Engineer: Which surface of YofA, an HTH-type transcriptional regulator from Ruminococcus, does this 82-residue minibinder cover?

The target is MDVNFEYYKIFYYVAKYHNFTKAAQALNNSQPNITRAMNCLEQQLNTTLFIRTNRGVQLTPEGERLYTHVLSAMEQFQAAERSWQTAPDYPMEV

The starting binder is SLEERIERKAAKAFAELEREASDPDLSEDEVYDAIDYVADGLQADIFEAVEGEEGIDEDEVYELLDVALFEIIEEFYRRRAA

Predicted starting complex, target first:
Amino acid sequence: MDVNFEYYKIFYYVAKYHNFTKAAQALNNSQPNITRAMNCLEQQLNTTLFIRTNRGVQLTPEGERLYTHVLSAMEQFQAAERSWQTAPDYPMEV
Amino acid sequence: SLEERIERKAAKAFAELEREASDPDLSEDEVYDAIDYVADGLQADIFEAVEGEEGIDEDEVYELLDVALFEIIEEFYRRRAA
């Protein structure tokens, strides 16, 4: 996989908020850097993920499919984290 | 200079933002949508204008855009809150 994993995290926030400026705020980043990252992601995947309008950002059908996968991946990470919180194997110090 | 070119385009973008988002009854989300659309247009205009020019540092362009957009947004909200 040649795509920078950080780009999928950024994609998640842009897709979630339907807005690049809001995503930038959530990530403590700037809107131009978020846009640059998403342009790079689209180039690496050779597909268009976003439709930009004056009424908000929408996902293309390809973007919708990617969001489904990214959302599932984020849920898997969260599920793993919850398992550690209910069964503290590390670092339970005495 | 690159900075002066960006500043001139940013002034036009600010005027557009005021036209798109002057309605005081717009929701916060509608204002964010207008900001996002104007920011995208400014970035496209700048990269189209410098296309093919030698010696253009993309990192510098993005840094100058970051500053310009921050200033546009700060000024816009300052006027809206007054």
């Amino acid at each position: 996989m040649d795509v920078n994993f950080e780009y999928y995290k950024i994609f998640y926030y842009v897709a979630k908020y339907h807005n690049f400026t809001k995503a930038a705020q959530a990530l403590n980043n700037s809107q131009p850097n978020i846009t640059r990252a998403m342009n790079c992601l689209e180039q690496q995947l050779n597909t268009t993920l976003f439709i930009r309008t004056n009424r908000g950002v929408q996902l293309t059908p390809e973007g919708e499919r990617l969001y489904t996968h990214v959302l599932s991946a984020m849920e898997q990470f969260q599920a793993a984290e919850r398992s550690w919180q209910t069964a503290p194997d590390y670092p339970m110090e005495v | 200079s690159l900075e002066e070119r960006i500043e001139r385009k940013a002034a036009k973008a600010f005027a557009e933002l005021e036209r798109e988002a002057s309605d005081p009854d717009l929701s916060e989300d509608e204002v964010y949508d207008a900001i996002d659309y104007v920011a995208d247009g400014l970035q496209a205009d700048i990269f189209e204008a410098v296309e093919g020019e030698e010696g253009i540092d993309e990192d510098e362009v993005y840094e100058l855009l970051d500053v310009a957009l921050f200033e546009i947004i700060e000024e816009f909200y300052r006027r809206r809150a007054a």

Analyst: Binder helices 2 and 3 cover the target's helices around Phe20 and Pro32, plus the strands and loop from Arg52 to Val57. All structures and binding changes here are computed predictions, not measurements.

Engineer: I need to at least match the start, our working design. Does the binder mutant with Tyr32→Trp and Glu58→Met clear that bar?

Analyst: No, it is predicted to fall short. Tyr32, on helix 2, lies against target Thr21 and Lys22 and hydrogen-bonds to Gln25. Glu58, on helix 3, pairs with target Arg36. The mutant has no reliable pose, so blaming the lost hydroxyl or charge is inference.

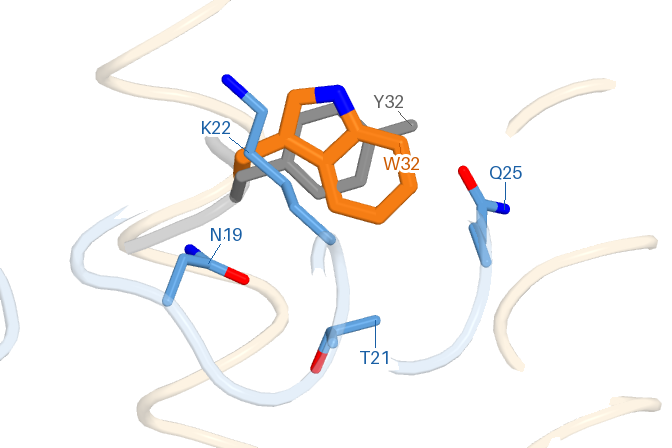
Tyr32→Trp, with the old side chain gray, the new orange, and target Asn19, Thr21, Lys22 and Gln25 blue. These views use one predicted model apiece and draw its polar contacts as dashes; the text counts only contacts that most of the models share.

Engineer: Is Tyr32→Gln with Gln43→Tyr a gain or a loss, in your view?

Analyst: A large predicted loss. It removes the ring at 32 and the helix 2 amide that hydrogen-bonds to target Gln31. Where the replacements settle is uncertain.

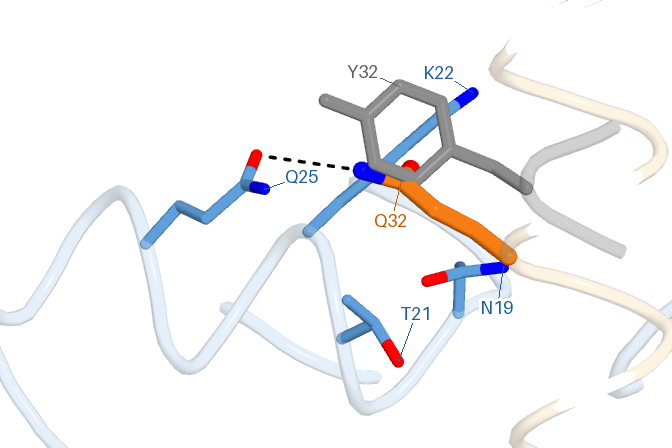
Tyr32→Gln beside target Asn19, Thr21, Lys22 and Gln25.

Engineer: Gain, loss or no change from Asp33→Ser with Ala39→Ile?

Analyst: Loss, as modelled. On helix 2, Asp33 hydrogen-bonds to target Asn19, and Ala39 grazes target Gln31. Serine may reach too little, or isoleucine crowd its neighbour, but no dependable structure settles it.

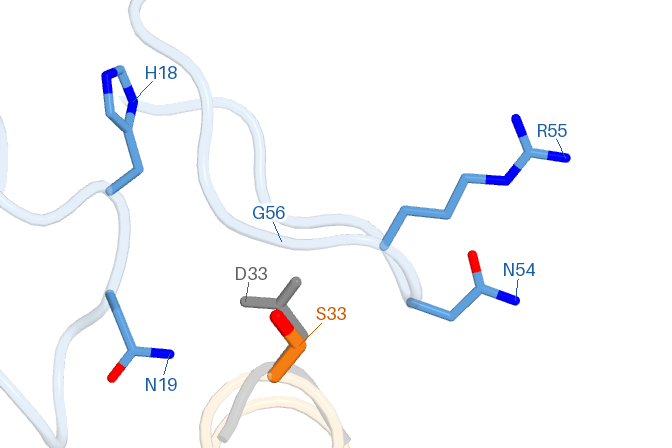
Asp33→Ser near target Asn19, Arg55 and Gly56.

Engineer: Does the mutant with Asp36→Gly, Ala39→Arg and Glu58→Arg retain less affinity than the working design?

Analyst: Yes, far less is predicted, and its placement is unclear. Binder Asp36 hydrogen-bonds to the backbone of target Phe20 and Thr21, using a carboxylate that glycine lacks. Arginine at 58 could also repel target Arg36.

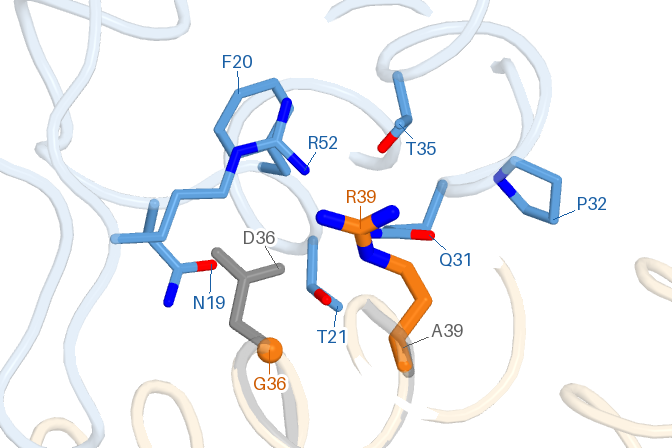
Asp36→Gly and Ala39→Arg laid onto the earlier pose, near target Phe20, Thr21 and Gln31.

Engineer: Does combining Asp36→Ser, Asp40→Lys and Tyr62→Arg at least match the working design?

Analyst: No, it falls far short in the prediction. Binder Asp40 pairs with target Arg52, and binder Tyr62 rests on target Pro32 and Arg36. No trustworthy pose emerges, but positive charges facing arginines could hurt, as could losing the grip at 36.

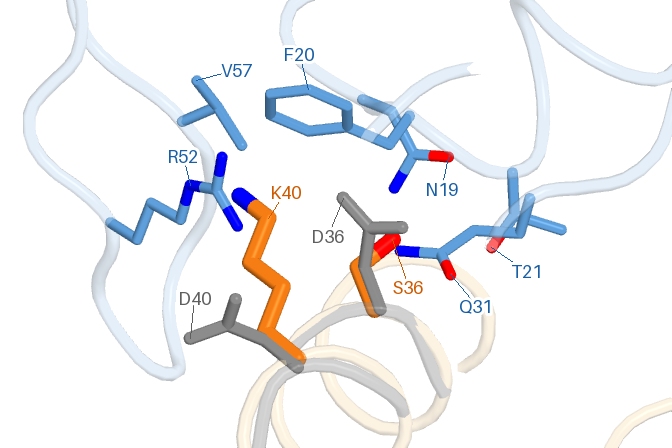
Asp36→Ser and Asp40→Lys laid onto the earlier pose, near target Phe20, Thr21 and Arg52.

Engineer: Would you call Asp40→Phe with Gln43→Val a gain or a loss?

Analyst: A large predicted gain, and both mutations enter the working design. Position 40, on helix 2, trades its salt bridge for packing against target Phe20, Arg52 and Val57. Valine gives up the bond to target Gln31 and only brushes Pro32, while binder Ala39 settles against that glutamine. Covering a greasy patch with a ring plausibly helps, though neither mutation is tested alone.

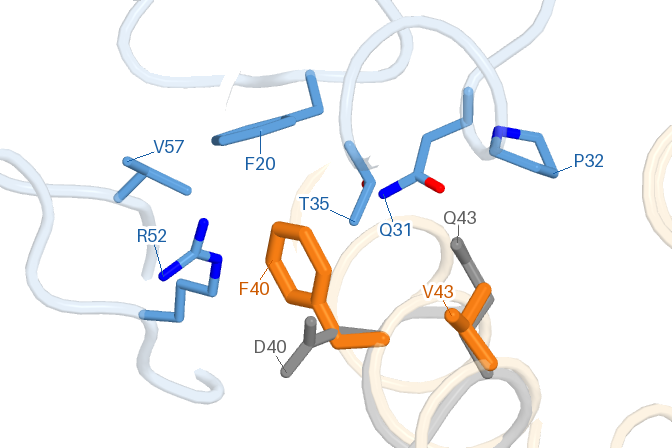
Asp40→Phe and Gln43→Val with target Phe20, Gln31, Pro32, Arg52 and Val57.

Engineer: Gain, loss or no change from Asp29→Glu with Glu58→Gln?

Analyst: A large computed loss. Their respective salt bridges to target Lys22 and Arg36 fade to glancing contacts. Glutamate keeps the charge at 29, so reach may matter too.

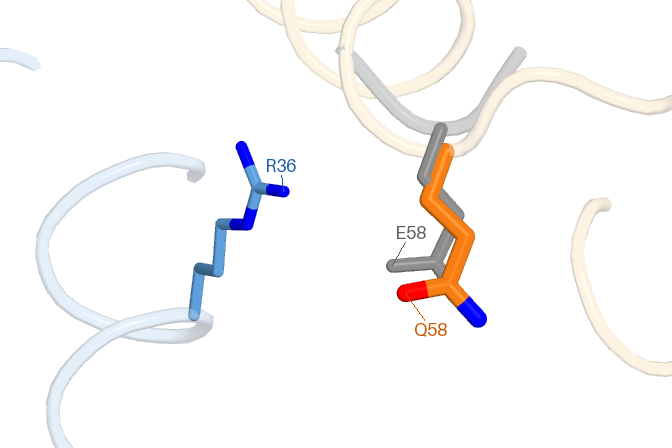
Glu58→Gln beside target Arg36.

Engineer: Do Tyr32→Thr, Asp33→Thr and Asp66→Leu leave less affinity?

Analyst: Yes, far less by prediction, with no settled pose. Threonine probably cannot replace tyrosine's broad packing, and leucine cannot keep the hydrogen bond from helix 3 to target Ser30.

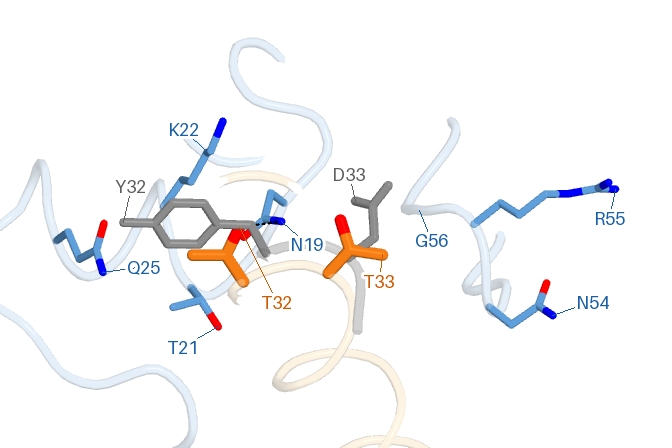
Tyr32→Thr and Asp33→Thr near target Asn19, Gln25, Arg55 and Gly56.

Engineer: Does Phe40→Thr with Asp66→Leu meet the working design's standard?

Analyst: No, it is expected to fall far short. Both the ring against target Phe20 and the carboxylate bonded to target Ser30 disappear. Either could matter, and the new arrangement is unresolved.

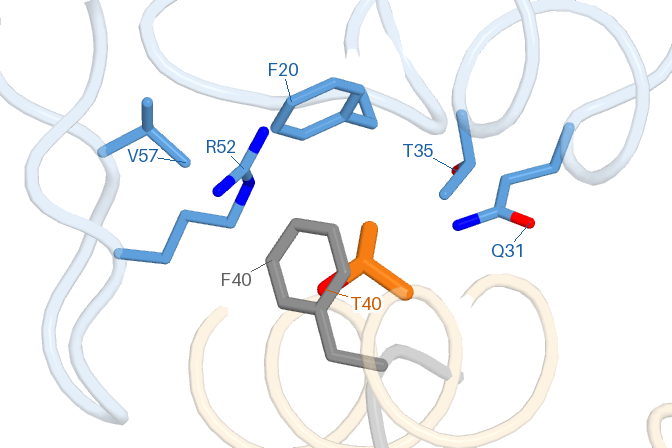
Phe40→Thr near target Phe20, Arg52 and Val57.

Engineer: Do you read Asp36→Thr with Leu69→His as a gain or a loss?

Analyst: A modelled loss, and the binder sits differently. Position 36 abandons its hydrogen bonds to target Asn19, Phe20 and Thr21 and touches Ser30 instead. Position 69, on helix 3, leaves target Pro32 and hydrogen-bonds to Thr21, apparently without compensating.

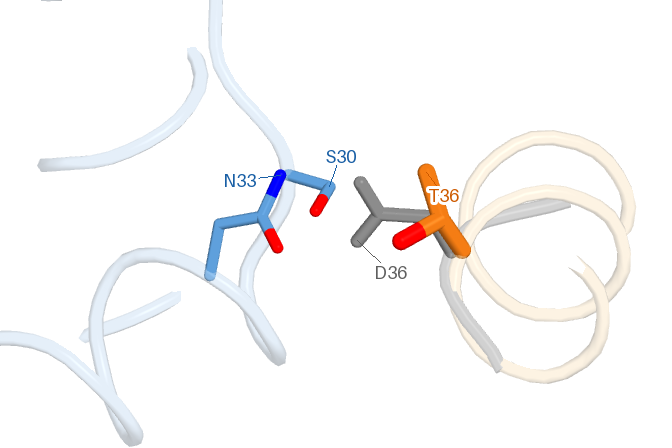
Asp36→Thr near target Ser30 and Asn33, with the old binder laid onto the new pose.

Engineer: Gain, loss or no change from Phe40→Tyr with Leu65→Tyr?

Analyst: A large predicted loss. Tyr40 keeps target Arg52 but loses Phe20 and Val57, suggesting that a hydroxyl fits this patch poorly. Binder Tyr65 stays on target Pro32 and adds a hydrogen bond to Gln31, but binder Ile35, Ala39 and Glu58 lose contacts.

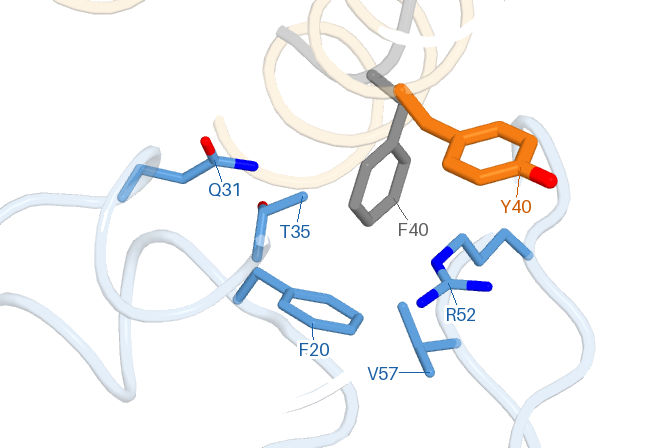
Phe40→Tyr near target Phe20, Arg52 and Val57.

Engineer: Does Tyr32→Ser with Phe40→Trp retain less affinity?

Analyst: Yes, far less, as computed. Serine bonds to target Asn19 but gives up the packing against Thr21, Lys22 and Gln25. Tryptophan keeps only target Arg52, perhaps being too bulky to nestle in.

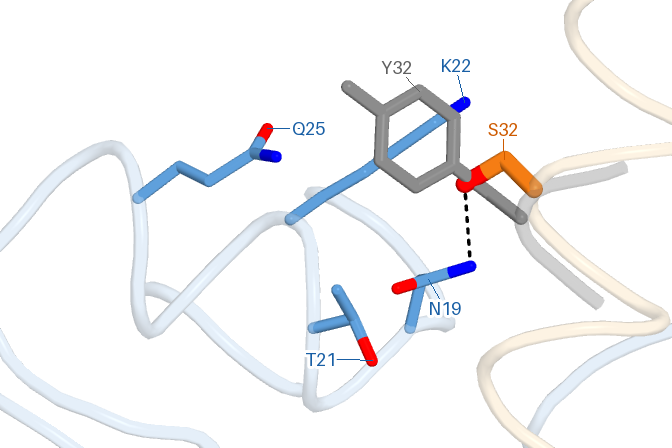
Tyr32→Ser beside target Asn19, Thr21, Lys22 and Gln25.

Engineer: Does the mutant with Ala15→Glu, Leu69→Met and Tyr77→Phe clear the bar?

Analyst: Yes, it is predicted to surpass the working design, and all three carry forward. Methionine rests on target Pro32 as leucine does. Positions 15, on helix 1, and 77, on helix 3, make no steady target contact, and binder Glu58 loses its salt bridge. The contacts don't explain this gain.

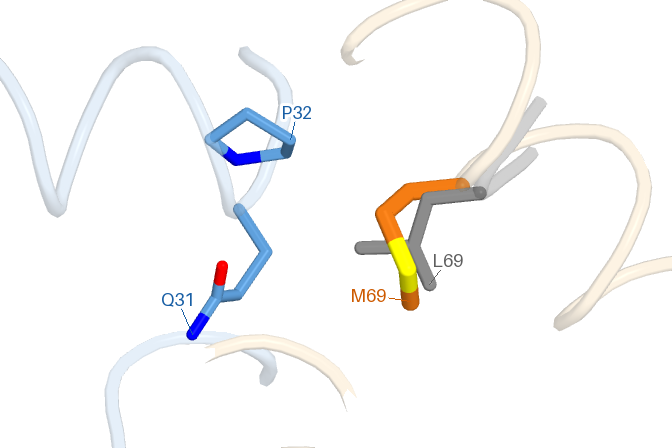
Leu69→Met beside target Gln31 and Pro32.

Engineer: Are Phe40→Tyr, Glu58→Tyr and Ile73→Lys together a gain or a loss?

Analyst: A large loss is predicted, with no convincing pose. Beforehand, positions 58 and 73 only skim target Arg36 and Thr21, respectively. The hydroxyl at 40 is again suspect, though not isolated.

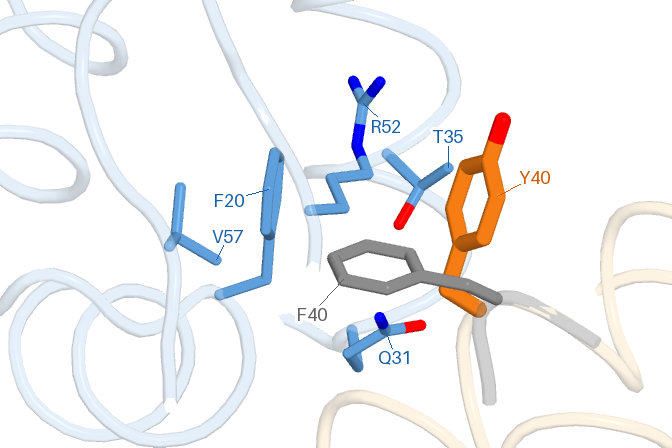
Phe40→Tyr with target Phe20, Arg52 and Val57.

Engineer: Gain, loss or no change from Tyr32→Phe, Ala39→Trp and Phe40→Val?

Analyst: A large modelled loss. Phenylalanine drops the hydrogen bond to target Gln25, tryptophan merely grazes target Thr21 and Gln31, and valine misses target Val57. New contacts form elsewhere, but binder Asp29 and Asp59 lose their salt bridges.

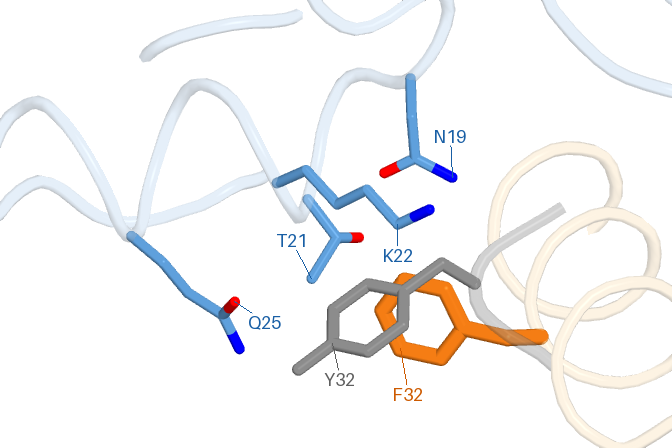
Tyr32→Phe beside target Asn19, Thr21, Lys22 and Gln25.

Engineer: Does Ile46→Val with Phe47→Met retain less affinity?

Analyst: No, it is predicted to hold more, and becomes the working design. Neither helix 2 position steadily touches the target, before or after. Binder Glu58 regains its bridge to target Arg36, so altered packing within the binder may help indirectly.

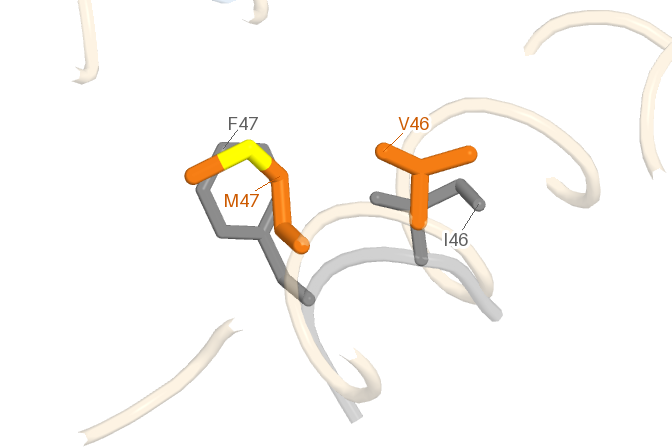
Ile46→Val and Phe47→Met, with no target residue close enough to draw.

Engineer: Is Asp33→Asn with Phe40→Gln at least as good as that?

Analyst: No, the prediction puts it far below. Asparagine adds a hydrogen bond to the backbone of target Arg55, and glutamine one to target Thr35. But position 40 loses target Val57, and binder Asp36 its bond to target Asn19. Extra polar contacts seem a poor substitute for the ring.

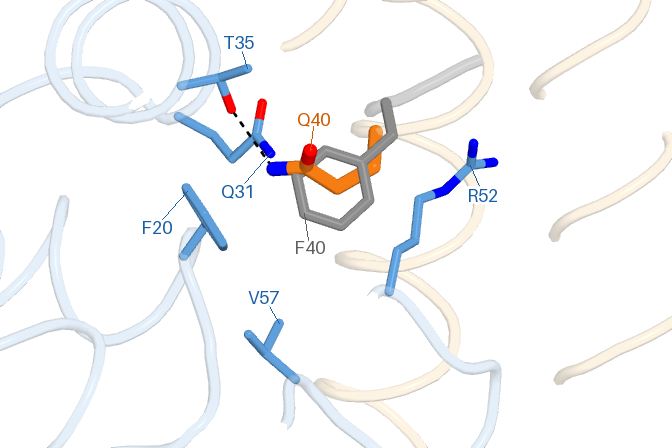
Phe40→Gln near target Phe20, Thr35, Arg52 and Val57.

Engineer: Which design comes out best?

Analyst: The one carrying Ala15→Glu, Asp40→Phe, Gln43→Val, Ile46→Val, Phe47→Met, Leu69→Met and Tyr77→Phe. It is predicted to bind far better than the start, with a confidently modelled interface.

Its sequence is SLEERIERKAAKAFEELEREASDPDLSEDEVYDAIDYVAFGLVADVMEAVEGEEGIDEDEVYELLDVAMFEIIEEFFRRRAA

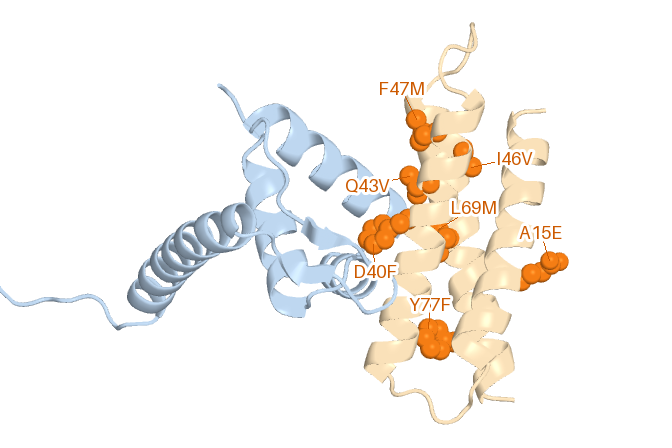
The final complex, with the target pale blue, the binder pale orange and side chains changed from the start as orange spheres.

Engineer: What does this target want from a binder?

Analyst: The mutations come in groups, so individual preferences are inferred. On helix 2, the predictions favor Phe40 against target Phe20, Arg52 and Val57, Asp36 gripping the target backbone at Phe20 and Thr21, and Tyr32 for both packing and hydrogen bonding. Binder Val43, Tyr62, Leu65 and Met69 supply nonpolar surface around target Pro32. Binder acids complete the site: Asp29 meets target Lys22, Glu58 and Asp59 meet target Arg36, and Asp66 meets target Ser30.

The predictions disfavor mutants that replace binder Tyr32 or Asp36, enlarge Ala39, or put positive charges opposite the target's arginines. At binder position 40, they favor phenylalanine over every smaller, larger or more polar side chain tried.